Q: The target is immunodominant antigen B from Staphylococcus, possibly just one domain of it, and the binder is a nanobody.

Target sequence: MNRATKTIVATTVTFGTLFGVGTASGVSAQNSVAHAATTPYYSYHGYAGNDSSFLLNKQFMNGIKYNNVTFNGVKISNTSSGSGATFTKYDQTFNGDKNAKKTNVVQFKVKDQLTVKQLKGAYGSDLKKVRALGNNEAAYEYAPKSPGLSVSFDVNDNKVSEVTIMYGGAGGGG

Starting design: QVQLVESGGGLVQAEGSLRLSCLVSGDVGFVYHMGWYRQAPGKQREFVARIWASGDTEYADSVRGRFTISKDNSKKTLYLQMGSLQPEDTAVYYCRLRIRDFYWGQGTQVTVSS

How does this design sit on the target?

A: The prediction finds no reliable placement for it. None of these binders has been made or assayed, so structures and outcomes alike are computed. Residues are numbered sequentially along each chain, without an antibody numbering scheme. Each step makes a change to the best design so far, called the parent, and is compared with it.

Q: What does R96N do?

A: It replaces Arg96 in the binder's CDR3 loop, whose partners cannot be read from so uncertain a parent. The variant is inferior by the score. It has no settled position either, so contacts cannot explain the drop.

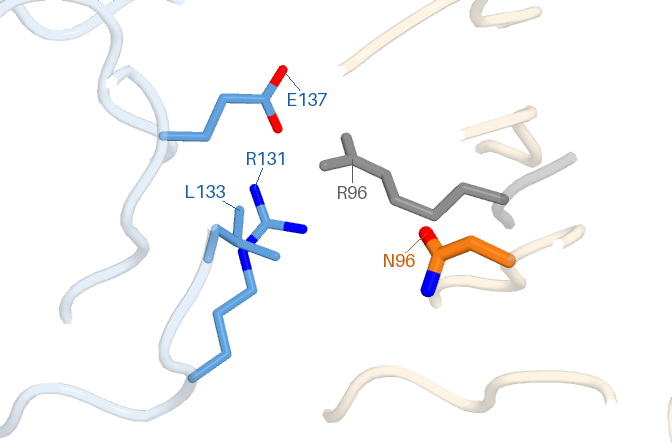
R96N with target Arg131, Leu133 and Glu137; in the close-ups, the old side chain is gray, the new one orange and the target's residues blue. These views use one predicted model apiece and draw its polar contacts as dashes; a bond that most other predictions lack is treated as absent in the text.

Q: What about V28T, in CDR1?

A: Val28, with no dependable contacts, becomes a polar residue of similar shape. Predicted binding is essentially unchanged. The placement stays uncertain, and the starting design remains the parent.

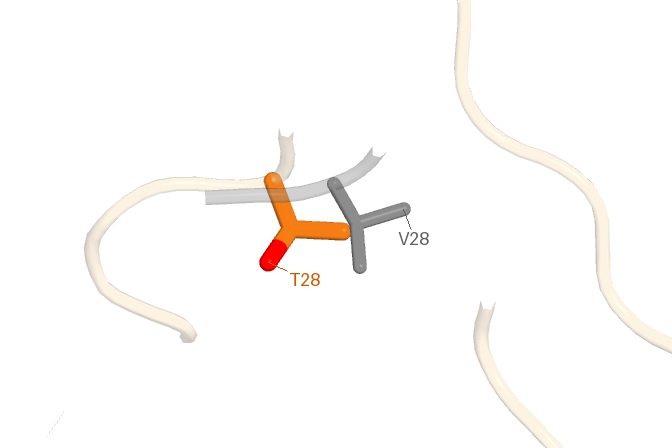
V28T, with no target residue near enough to be drawn.

Q: And F30L, in the same loop?

A: Phe30, whose partners are also unresolved, trades its aromatic ring for a smaller, branched side chain. This is predicted to impair binding. The ring may offer useful surface, but there is no trustworthy complex to support that inference.

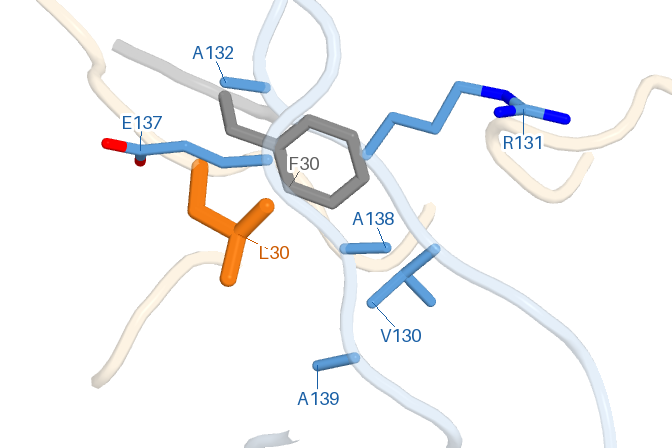
F30L, with the old binder laid onto the new pose, near target Val130, Arg131, Glu137 and Ala139.

Q: How does R98V fare?

A: Arg98 in CDR3, without assignable contacts in this parent, gives way to a short hydrophobic residue. By the score, the result is inferior. The binder still lacks a clear position, so any role for the lost charge or reach is conjecture.

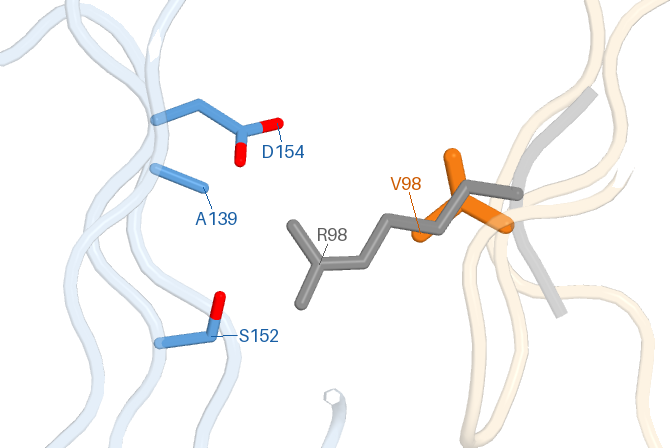
R98V with target Ala139, Ser152 and Asp154.

Q: What happens with A53P?

A: Ala53 lies in CDR2 and has no established partners. With proline there, the design is far superior by the score and becomes the parent. The binder now takes a credible position, although Pro53 itself only grazes target Thr86 and Gln107. Proline restricts the backbone, so it may hold CDR2 in a shape that lets other residues engage.

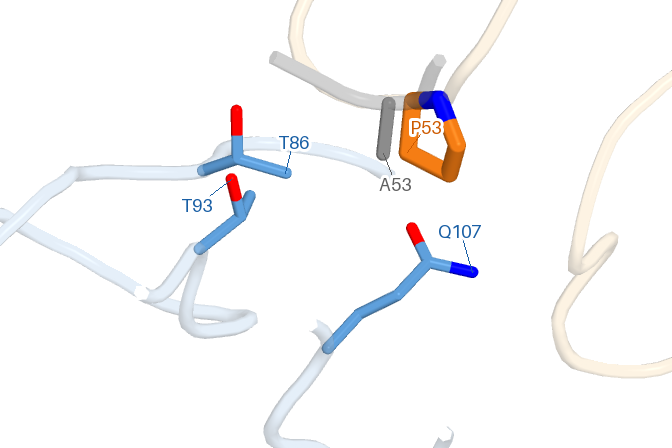
A53P with target Thr86, Thr93 and Gln107.

Q: With Pro53 carried forward, what does D101N do?

A: Asp101 in CDR3 forms a salt bridge with target Arg131. Swapping it for the neutral amide is predicted to impair binding. Asn101 hydrogen-bonds to the backbone of target Gly173 and Gly174 and rests against Gly173, while binder Phe102 loses its contact with Arg131. Bonds to a probably flexible glycine tail seem a poor exchange for the charge pair.

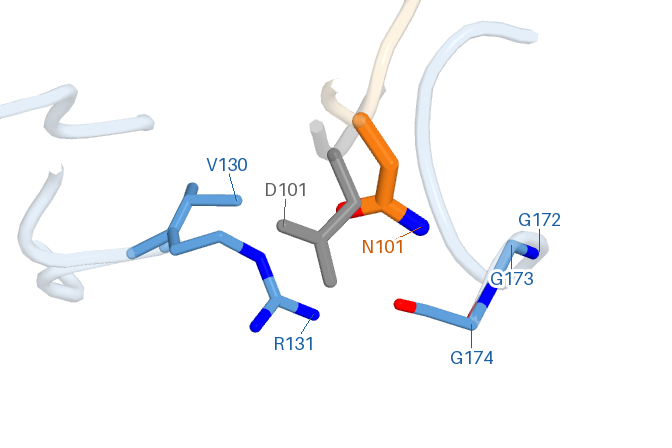
D101N with target Val130, Arg131, Gly173 and Gly174.

Q: What about R98N on this parent?

A: Here binder Arg98 makes a hydrogen bond to target Ser152 and a salt bridge with Asp154. The asparagine variant is far inferior by the score, and the binder can no longer be placed reliably. Asparagine can form hydrogen bonds, but it has no charge and probably too little reach for these strand residues.

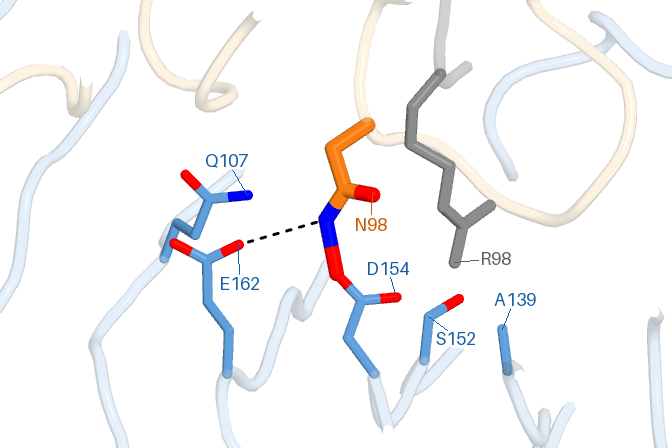
R98N with target Ala139, Ser152, Asp154 and Glu162.

Q: What does Y32V change?

A: Tyr32 in CDR1 lies against target Thr164 and Met166, and its backbone hydrogen-bonds to Gln107. Valine is predicted to impair binding severely, and no dependable arrangement remains. Valine could in principle make the same backbone bond, which suggests that the large side chain is what holds this part of the loop in place.

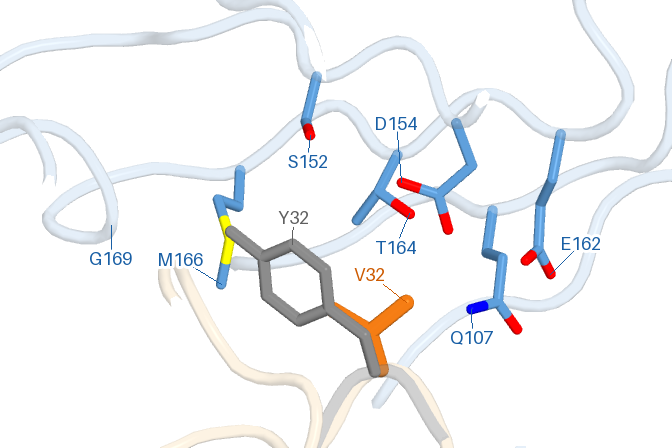
Y32V with nearby target residues, including Gln107, Thr164 and Met166.

Q: And F30Y?

A: In this parent, binder Phe30 sits against target Asn95, Val105 and Met166. Adding a hydroxyl to its ring is predicted to improve binding, and this variant becomes the parent. Tyr30 keeps the contacts with Asn95 and Val105 but not Met166, and binder Arg100 loses its contact with target Ala170. These contacts do not explain the gain. A more polar ring may simply suit a partly exposed patch.

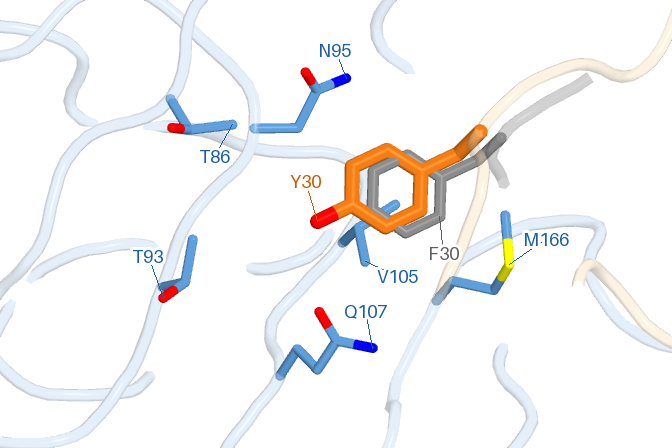
F30Y with nearby target residues, including Asn95, Val105 and Met166.

Q: The parent now has Tyr30 and Pro53. How does D101N behave in that setting?

A: Binder Asp101 is still paired with target Arg131. Once again, the change is inferior by the score. This time Asn101 only brushes target Val130, Arg131, Gly173 and Gly174. The same result in two parents suggests that the negative charge is what counts here.

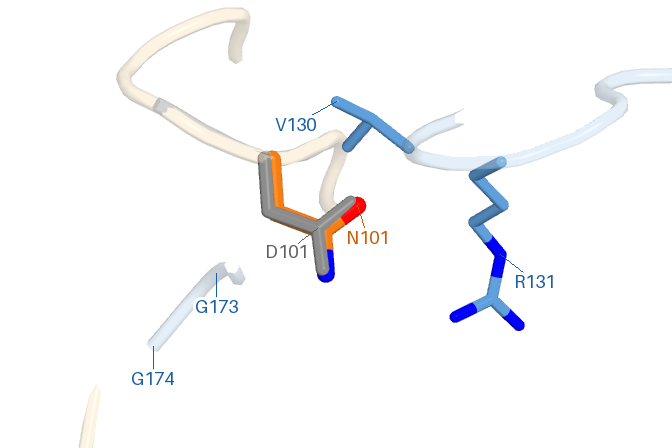
D101N with target Val130, Arg131, Gly173 and Gly174.

Q: What comes of W52Y, one aromatic residue for another?

A: Trp52 in CDR2 presses against target Lys109 and Glu162 and also hydrogen-bonds to Glu162. The tyrosine variant is far inferior by the score. Tyr52 still contacts both residues, but the hydrogen bond is gone. Tryptophan probably supplies a broad surface and a well-placed donor together, a geometry that tyrosine does not reproduce.

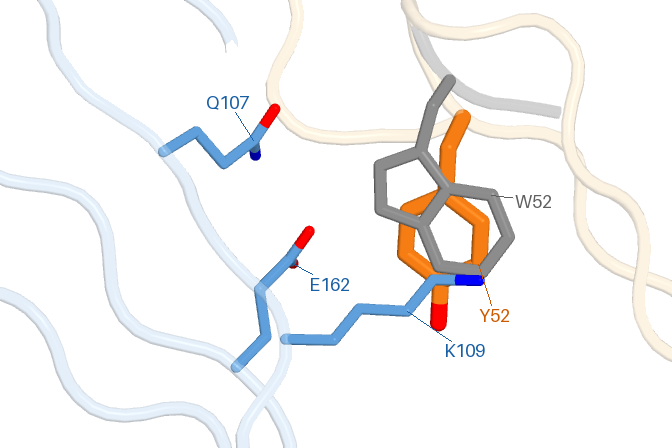
W52Y with target Gln107, Lys109 and Glu162.

Q: What about H33S?

A: His33 in CDR1 hydrogen-bonds to target Asp154 and Glu162. This step is predicted to impair binding greatly. Ser33 makes only glancing contact with Glu162, and is probably too short to span the two acidic residues. Elsewhere, binder Tyr37 gains contact with target Glu137, and binder Arg100 meets target Ala170 and hydrogen-bonds to the backbone of Gly169. Those additions do not make up the loss.

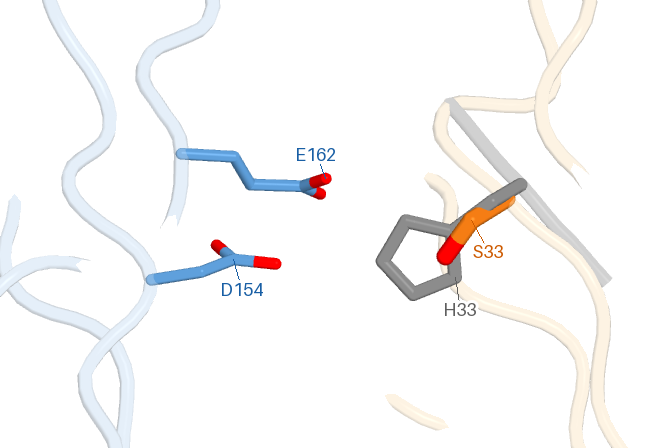
H33S with target Asp154 and Glu162.

Q: How does P53L turn out?

A: Binder Pro53 has only faint contact with target Thr86 and Gln107. By the score, leucine is far inferior, and the binder loses its defined position. Neither the small alanine nor the larger leucine gives a clear placement, which supports the idea that proline acts through backbone shape.

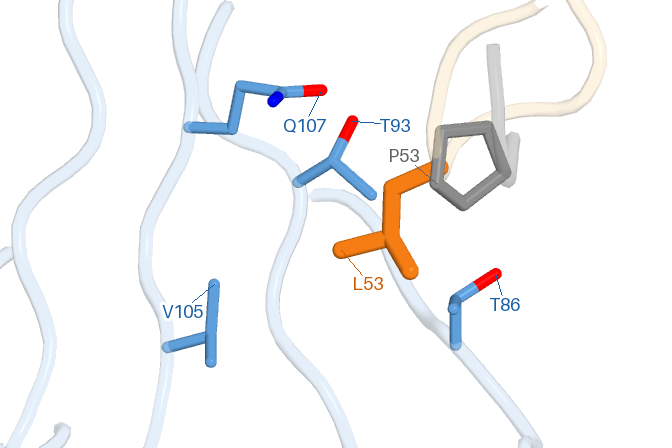
P53L with target Thr86, Thr93, Val105 and Gln107.

Q: And Y32S?

A: This removes the ring that binder Tyr32 lays on target Thr164 and Met166, beside its backbone bond to Gln107. Serine is predicted to impair binding sharply, and the complex becomes uncertain. Since a small polar residue fares poorly just as valine does, the broad aromatic surface is the likely requirement.

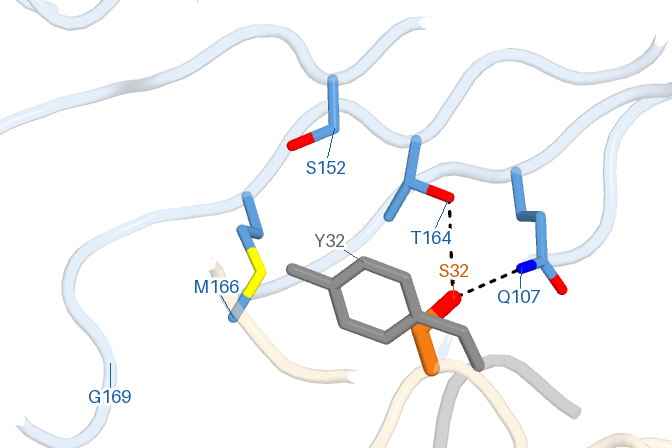
Y32S with target Gln107, Ser152, Thr164 and Met166.

Q: What does R100N do?

A: Arg100 in CDR3 lies against target Glu141 and forms a salt bridge with it. The change leaves the design far inferior by the score. Asn100 contacts target Ala170 instead, while binder Tyr37 gains packing against target Glu137, and binder Asp101 against target Arg131. The extra packing apparently cannot replace the charge pair.

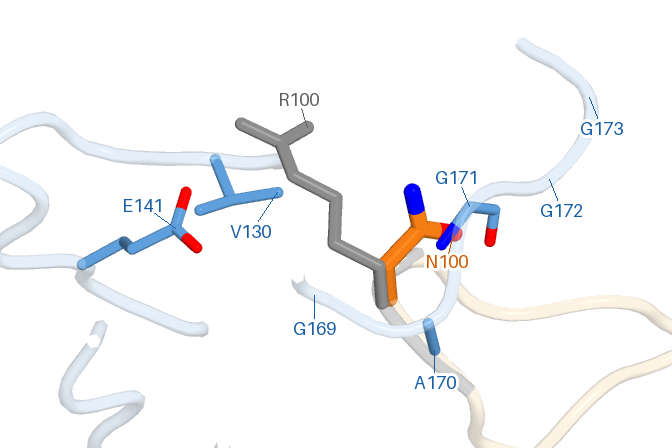
R100N with nearby target residues, including Glu141, Gly169 and Ala170.

Q: What happens with R98T?

A: Threonine replaces the binder arginine that bonds to target Ser152 and Asp154. It is predicted to impair binding heavily, and no convincing placement survives. Valine, asparagine and threonine differ in polarity, yet all are shorter than arginine and uncharged, so this position seems to need length, positive charge or both.

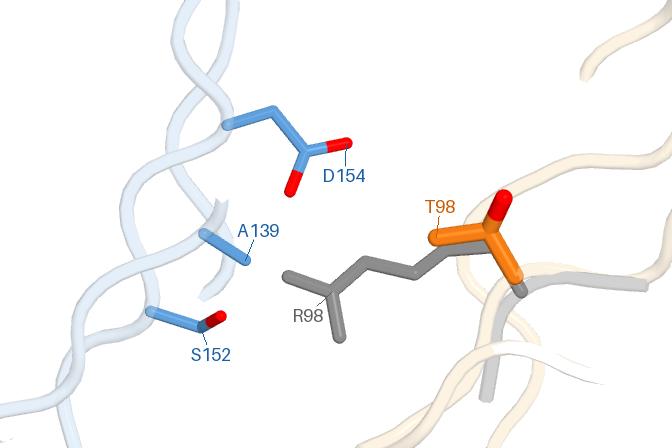
R98T, with the variant laid onto the earlier design's pose, near target Ala139, Ser152 and Asp154.

Q: And Y30D?

A: Binder Tyr30 rests on target Asn95 and Val105. Aspartate there is far inferior by the score, and the binder's position is again unresolved. A short, charged side chain is probably ill suited to covering valine. Together with the leucine result, this points to a preference for an aromatic ring.

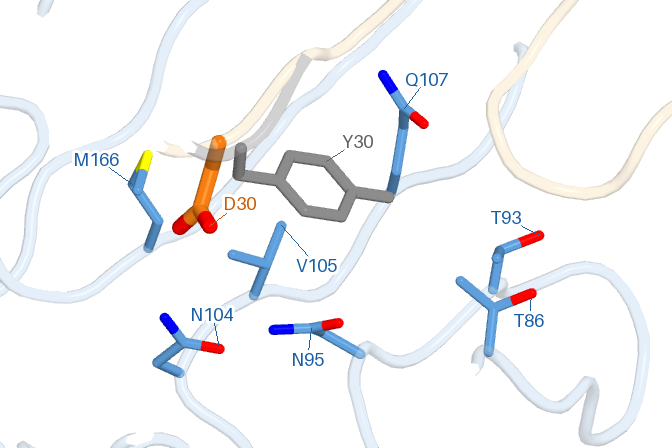
Y30D, with the variant laid onto the earlier design's pose, near target Asn95, Val105 and Met166.

Q: Which design is best overall?

A: The one carrying A53P and F30Y. It is far superior to the starting design by the score, and its interface is predicted with moderate confidence.

Final design: QVQLVESGGGLVQAEGSLRLSCLVSGDVGYVYHMGWYRQAPGKQREFVARIWPSGDTEYADSVRGRFTISKDNSKKTLYLQMGSLQPEDTAVYYCRLRIRDFYWGQGTQVTVSS

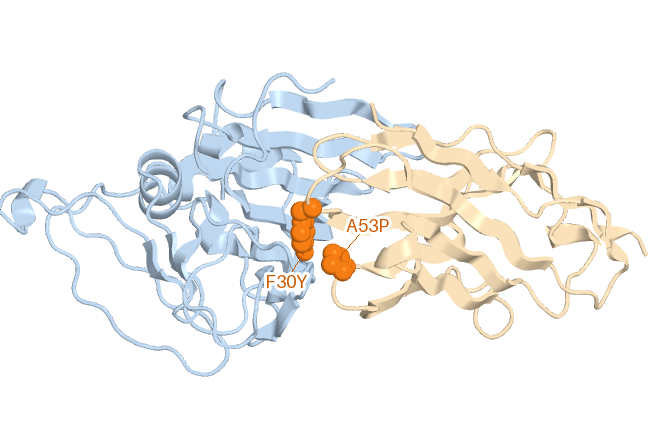
The whole final complex, with the target pale blue, the binder pale orange and the side chains that differ from the start as orange spheres.

Q: What does this target want from a binder?

A: The predictions favor aromatic rings laid across the target's strands: binder Tyr30 on Asn95 and Val105, Tyr32 on Thr164 and Met166, and Trp52 on Lys109 and Glu162. They also favor proline at binder position 53, probably to shape CDR2.

The target's acidic residues are best met by positive charges and hydrogen-bonding groups with enough reach. Binder Arg96 pairs with target Glu137, Arg98 with Asp154 and Arg100 with Glu141, while binder His33 bonds to Asp154 and Glu162. Target Arg131 calls for a negative partner, which binder Asp101 supplies.

In the final model, binder Phe102 also covers target Leu133 and Ala139. From the binder's framework, Tyr37 hydrogen-bonds to target Glu137, and the backbone of Arg45 to target Asn135. No step changes these positions, so their preferences are unknown.

The predictions disfavor shrinking the aromatic residues or His33, neutralizing the salt bridges and replacing the proline. New contacts with the target's glycine-rich tail do not compensate for lost bonds to its strands in any step where they appear.